Researcher: The target is a DUF2147 domain-containing protein from Pseudomonadota, with this sequence: MRFNVLVPFMVYLSLAGDASAEEIGDLMGYWRTVRHGALVKIADCGNGTPCGELAWVSEAISEGNILDIHNPDPALRAQRLIGAPILWGFSADEDGWRNGRLYNPEDGKVFRSHLQLLSHSELQVSGCFGPFCRRQIWTRSVPSFSEPSSKF

The starting minibinder is: NPEDADTENPIELTDEQMLELLIMLVLELKGEAKEAVAKASPFMQGAYARAMEVMKGMSPEEKREFVEGFAAVVKAFSDDPDSAADEVLAQ

Co-folded model of the target and the binder:
Amino acid sequence: MRFNVLVPFMVYLSLAGDASAEEIGDLMGYWRTVRHGALVKIADCGNGTPCGELAWVSEAISEGNILDIHNPDPALRAQRLIGAPILWGFSADEDGWRNGRLYNPEDGKVFRSHLQLLSHSELQVSGCFGPFCRRQIWTRSVPSFSEPSSKF
Amino acid sequence: NPEDADTENPIELTDEQMLELLIMLVLELKGEAKEAVAKASPFMQGAYARAMEVMKGMSPEEKREFVEGFAAVVKAFSDDPDSAADEVLAQ
Repeated sequence: MRFNVLVPFMVYLSLAGDASAEEIGDLMGYWRTVRHGALVKIADCGNGTPCGELAWVSEAISEGNILDIHNPDPALRAQRLIGAPILWGFSADEDGWRNGRLYNPEDGKVFRSHLQLLSHSELQVSGCFGPFCRRQIWTRSVPSFSEPSSKF
Repeated sequence: NPEDADTENPIELTDEQMLELLIMLVLELKGEAKEAVAKASPFMQGAYARAMEVMKGMSPEEKREFVEGFAAVVKAFSDDPDSAADEVLAQ
């Protein structure tokens, strides 16, 4: 009975990322939103910029609805809620990602948005109107397709 | 497009500051902001002044639309979403 678990691990010293949190690869993965108990999957749009889509939403928020019924474009209201675009259109900046869009399917509103990786597990997501911005902190998660704790 | 106005130097606001600014802007639409602005902190007086610059030259209807757009951000990012901002807008 032999288990050989001696695999050499390359320990990444993440010193290169401190001065500039601009790499799309560091944002890739699943992020839990604060308000709605949802998961957003962030991936490369195909041009080195972040795109996010809804990966999961709690039953408390969706109330059994599976479609993007509040979308301001009537032609999009029949699209499935899971897979709906949540984040798009960002430009790189020295402090992260700026002037993108954040879509809230609960009310159909789109906001100008900024993203900044604060740590491996914490993503600042700002929603803005004019010069005025409020931030949320989204937390890195695994795809867990079960109800998270409610914030009610 | 008011949502994209004056984007180069964003002002980051806490939840309480977002609501405070919303109250001042709703009062401004009614011509009643003077006392609330005078009692605000210097930081919040600056935020109000920046909103006045963004709204400079807007019609009354355009100002209302700006304030409603700002209120949507307050509602979307609130931990207790529907209570405080809706109450302020119903004024």

Modeller: All the structures and outcomes here are computed predictions rather than measurements, and real binding may differ.

Researcher: The first step is G69F, in helix 5 of the binder. What happens?

Modeller: It comes out behind the starting design in the prediction. Gly69 only grazes the target's Phe129, whereas the new ring rests against both Phe129 and Lys109, and binder Phe70 also gains contact with Phe129. These added contacts do not explain the setback. The starting design remains the running best.

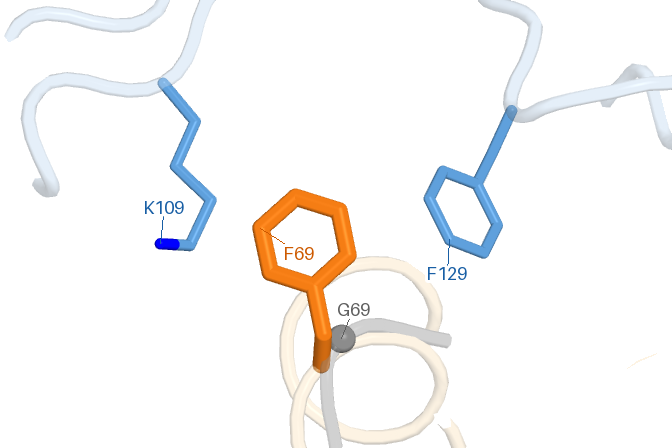
G69F near target Lys109 and Phe129, with the old binder laid onto the new pose, the old side chain gray, the new one orange and the target's residues blue. Dashes in these pictures mark polar contacts in a single prediction; some don't hold up in repeat predictions, and the text doesn't count them.

Researcher: What about L21K, in helix 2?

Modeller: The prediction puts it behind, so it is dropped. Both leucine and lysine lie against the target's Phe132. The likely difference is chemical: leucine offers the ring a nonpolar surface, while lysine brings a charge that is costly to shield from water.

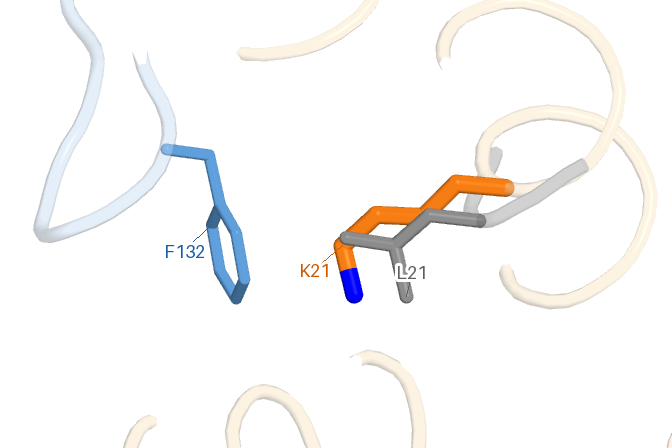
L21K beside target Phe132.

Researcher: How does the loop mutation E12N fare?

Modeller: It comes out ahead in the prediction and becomes the running best. Glu12 only skims the target's Ser126, Cys133 and Arg135, while Asn12 settles against Arg135. Elsewhere, the backbones of binder Lys75 and Ala76 gain hydrogen bonds to the target's Arg35. The shorter, neutral side chain may fit better here, though the benefit could also lie in those distant changes.

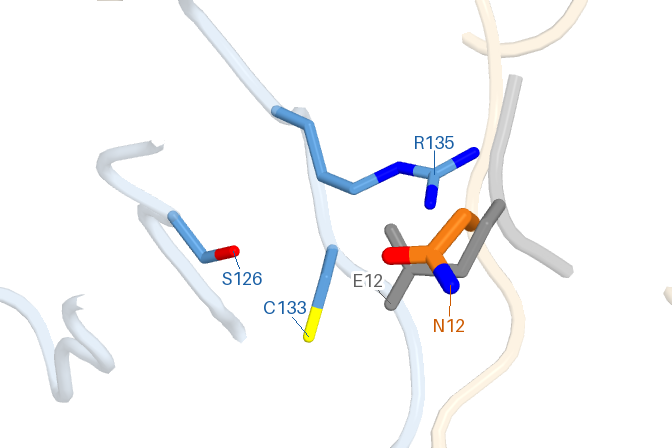
E12N with target Ser126, Cys133 and Arg135.

Researcher: And P10E, in the same loop?

Modeller: This step is ahead in the prediction, so Glu10 joins Asn12 in the running best. Proline has only faint contact with the target's Pro131 and Cys133. Glutamate sits against both, forms a salt bridge with target Arg112, and touches and hydrogen-bonds to target His114. An acid plausibly suits this patch because it can both pair with a positive charge and accept hydrogen bonds. Binder Phe77 also gains contact with target Ser126, while binder Ala76 loses its bond to Arg35.

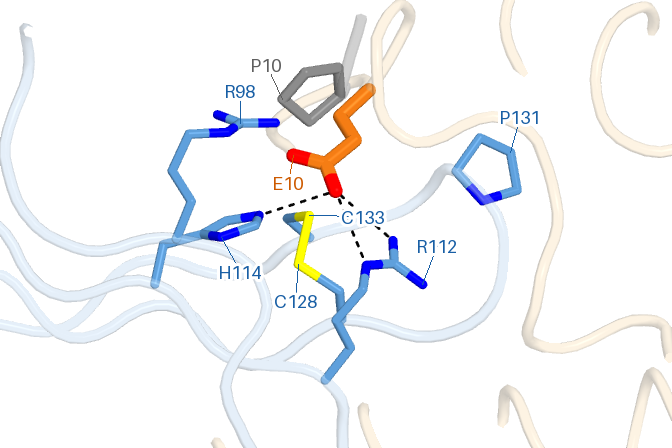
P10E among target Arg98, Arg112, His114, Cys128, Pro131 and Cys133.

Researcher: What does D80E do, in the loop after helix 5?

Modeller: It comes out level in the prediction and is not kept. Asp80 brushes the target's Arg35. After the mutation, the backbones of binder Glu80 and Ser78 hydrogen-bond to that arginine, but binder Asn12 loses its hydrogen bond to target Arg135. The charge is unchanged, and the gains and loss may offset each other.

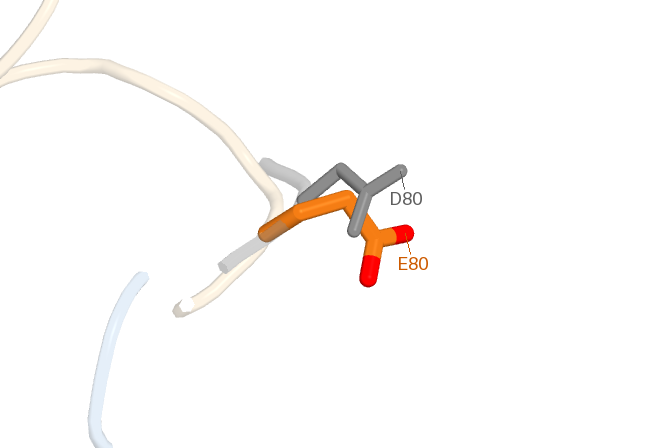
D80E, with no target residue near enough to draw.

Researcher: Suppose the binder takes E10L+A51M, in the early loop and helix 4.

Modeller: That pair falls far behind in the prediction and is discarded. Leu10 still touches the target's His114, Pro131 and Cys133, but cannot make the salt bridge to Arg112 or the hydrogen bond to His114. Met51 meets target Phe132, as alanine does. Around that ring, binder Ala47 gains contact and binder Phe70 loses it, and binder Asp79 also loses its salt bridge to target Arg134. Removing the acid is a plausible cause, as is crowding by methionine, and this step cannot separate them.

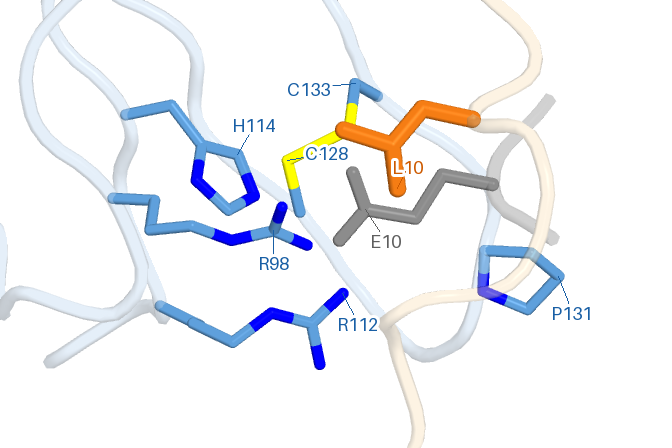
E10L with target Arg98, Arg112, His114, Cys128, Pro131 and Cys133.

Researcher: What comes of A47V+V73F, in helices 4 and 5?

Modeller: The pair comes out ahead in the prediction, and both mutations enter the running best. Ala47 hardly reaches the target's Phe132, whereas valine rests against it. Phe73 retains Val73's contacts with target Phe111, Gly127, Cys128 and Phe129, and extends to Phe132, Cys133 and Arg134. Some contacts disappear: binder Glu10 with target Pro131, binder Ala72 with target Phe111, and binder Phe77 with target Ser126. Larger nonpolar side chains probably fill the space around the target's aromatic rings better, but neither mutation can take the credit alone.

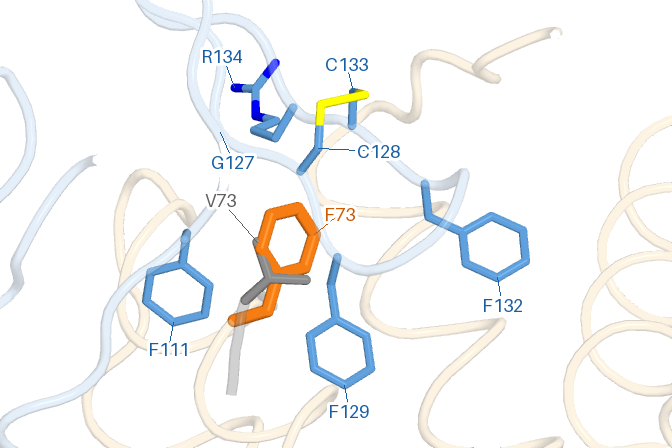
V73F with target Phe111, Gly127, Cys128, Phe129, Phe132, Cys133 and Arg134.

Researcher: How about D15S+G69F, in helices 2 and 5?

Modeller: The prediction has it about even with the running best, which stands. Ser15 gives up aspartate's salt bridge to the target's Arg134 and scarcely reaches it. Gly69 is only marginally in touch with target Phe111 and Phe129, while Phe69 leans on Lys109 and Phe129. Binder Phe73 also loses contact with Arg134. Either the salt bridge is dispensable or the new packing compensates for it.

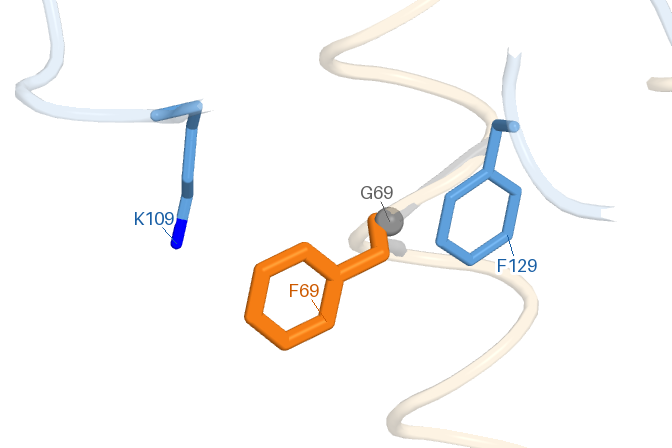
G69F beside target Lys109 and Phe129.

Researcher: And N12E+G69F, which restores the original loop residue?

Modeller: It comes out level in the prediction, so neither mutation is kept. Asn12 touches and hydrogen-bonds to the target's Arg135, while Glu12 lies along Arg134 and Arg135 and bonds to the latter's backbone. Phe69 replaces glycine's faint contacts with fuller ones to target Lys109, Phe111 and Phe129. Binder Phe73 loses Arg134, and the backbone of binder Phe77 loses a hydrogen bond to target Gln136. Asparagine's earlier advantage may depend on the surrounding sequence.

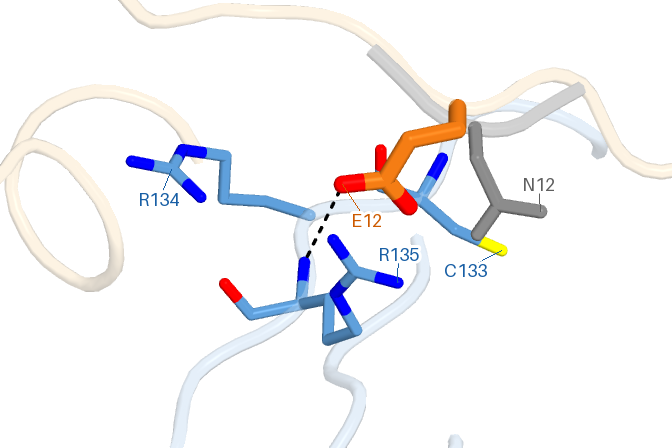
N12E near target Cys133, Arg134 and Arg135.

Researcher: What does S83E do in helix 6?

Modeller: It lands neither ahead nor behind in the prediction, and Ser83 stays. Neither side chain makes lasting contact with the target, which probably explains why the added charge matters so little.

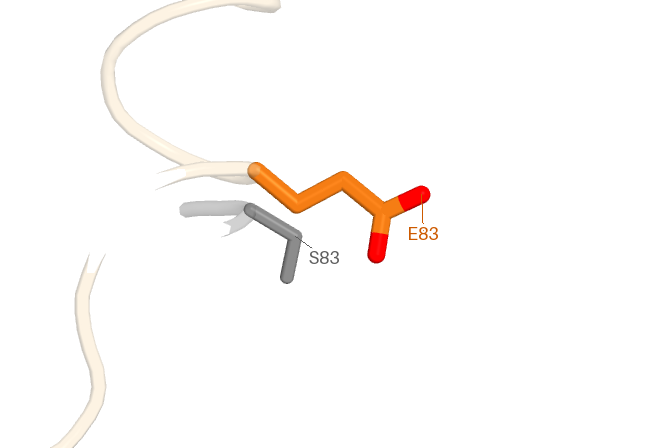
S83E, with no target residue close enough to show.

Researcher: Take E3M+N12E, in helix 1 and the loop that follows.

Modeller: The predicted result is roughly a tie, leaving the running best unchanged. Glu3 only brushes the target's Arg112, Phe129 and Gly130, whereas Met3 lies against Phe129 and hydrogen-bonds through its backbone to Arg112. Glu12 again contacts target Arg134 and Arg135 and bonds to the latter's backbone, now adding a salt bridge to Arg135. Meanwhile, binder Phe77 loses its bond to target Gln136, and binder Pro81 parts from target Arg35. A new salt bridge need not improve the design as a whole.

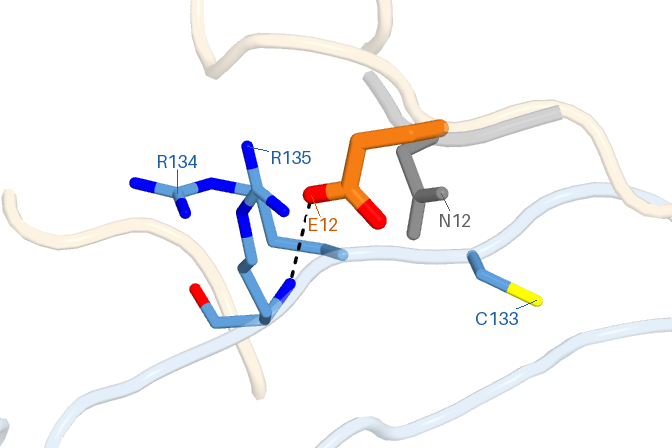
N12E alongside target Cys133, Arg134 and Arg135.

Researcher: What about F70Y, in helix 5?

Modeller: It comes out even in the prediction and is not carried forward. Both rings lie against the target's Phe129 and Phe132. The aromatic surface seems to do the work, with tyrosine's hydroxyl tolerated but adding nothing evident.

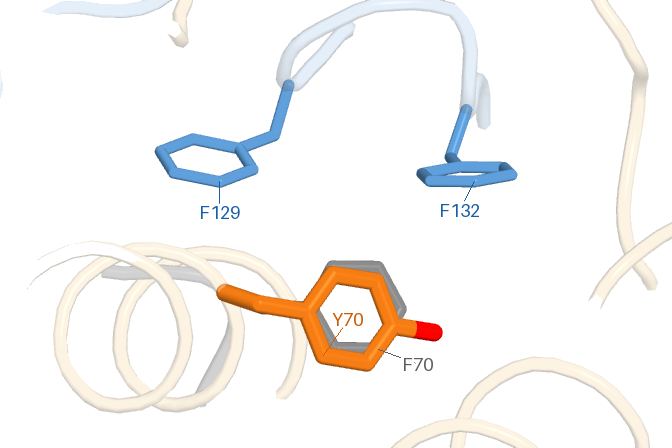
F70Y with target Phe129 and Phe132.

Researcher: How does E10P+F73T fare, in the early loop and helix 5?

Modeller: The prediction places it far behind, so Glu10 and Phe73 stay. Proline gives up the salt bridges that Glu10 now makes with the target's Arg98 and Arg112, plus the hydrogen bond to His114, and only skims Pro131 and Cys133. Of the ring's partners on the target, the small, polar Thr73 keeps just Phe111 and Phe129. Binder Asn12 also loses its hydrogen bond to target Arg135, although binder Pro2 and Asp6 gain contact with target Phe129 and Pro131, respectively. Lost charge pairing and lost packing may both contribute, in unknown shares.

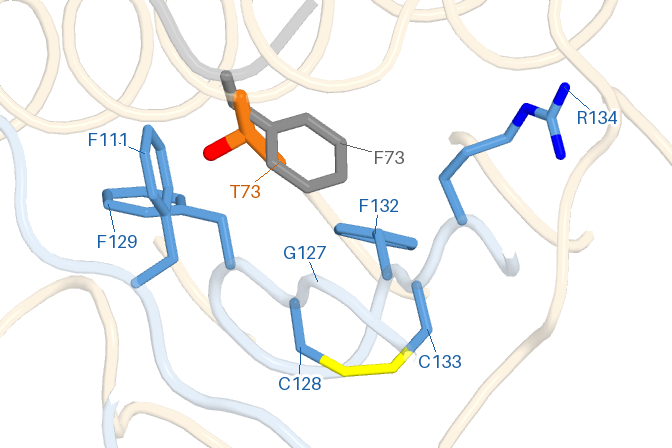
F73T among target Phe111, Gly127, Cys128, Phe129, Phe132, Cys133 and Arg134.

Researcher: And V54M+D79V, in helix 4 and the loop after helix 5?

Modeller: This step is level in the prediction and is not adopted. Met54 keeps valine's contact with the target's Pro131 and also reaches Phe132. Val79 loses aspartate's salt bridge to target Arg134, merely grazing it and Val34, and binder Phe73 loses Arg134 too. Extra nonpolar contact may balance the losses, or each change may matter little.

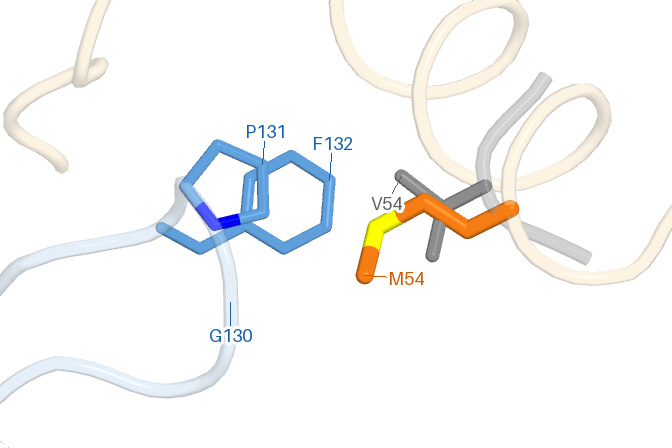
V54M near target Gly130, Pro131 and Phe132.

Researcher: What does G69F do alone on the running best?

Modeller: It comes out about even in the prediction, and glycine stays. Where Gly69 hardly meets the target's Phe111 and Phe129, the ring contacts both and Lys109, while binder Phe73 again loses target Arg134. That recurring loss suggests that the binder's rings at 69 and 73 compete for room, though it cannot explain the first step, where position 73 is valine. This result also suggests that D15S and N12E cost little when paired with G69F.

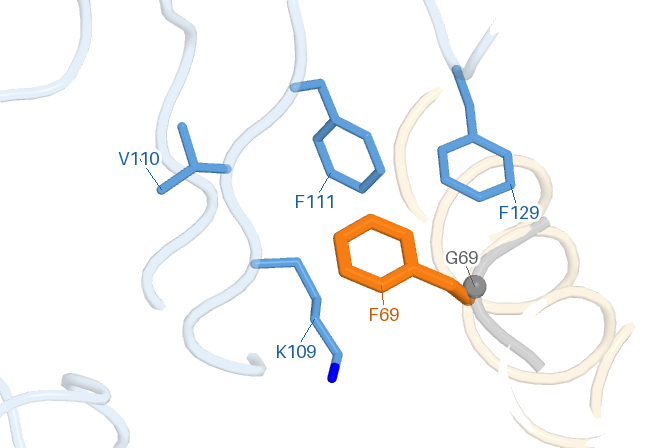
G69F with target Lys109, Val110, Phe111 and Phe129.

Researcher: Which design is best overall?

Modeller: The one carrying P10E+E12N+A47V+V73F. It comes out far ahead of the start in the prediction, with a confidently modelled interface. Its sequence is: NPEDADTENEINLTDEQMLELLIMLVLELKGEAKEAVAKASPFMQGVYARAMEVMKGMSPEEKREFVEGFAAFVKAFSDDPDSAADEVLAQ

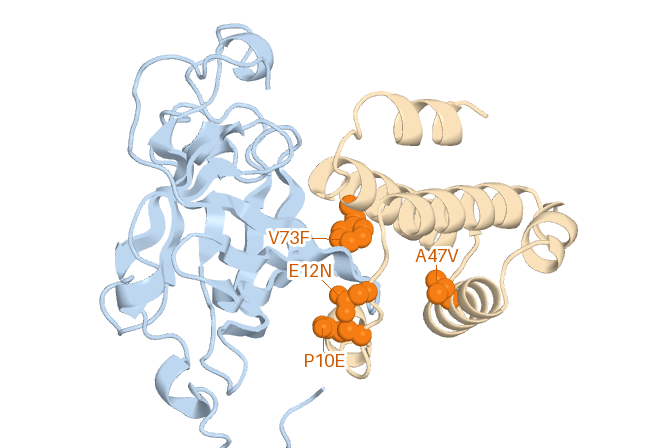
The whole final complex, with the target pale blue, the binder pale orange and the side chains that differ from the start as orange spheres.

Researcher: What does this target want from a binder?

Modeller: The predictions favor nonpolar cover for the target's Phe111, Phe129, Pro131 and Phe132. Binder Leu21, Val47 and Ala51 gather around Phe132, Val54 meets Pro131, and helix 5 supplies Phe66, Phe70, Phe73 and Phe77, with tyrosine tolerated at 70. Binder Ile11 and Leu13 add backbone hydrogen bonds to target Cys133.

They also favor glutamate at binder position 10, facing the target's Arg98, Arg112 and His114. Position 12 sits by target Arg135, where asparagine helps early on but glutamate appears comparable later. The salt bridges from binder Asp15 and Asp79 seem individually less critical.

The predictions argue against lysine at 21, and against removing the acid at 10 together with either enlarging 51 or shrinking 73. Phenylalanine at 69 adds contact but never comes out ahead, so they give no reason to replace that glycine with it.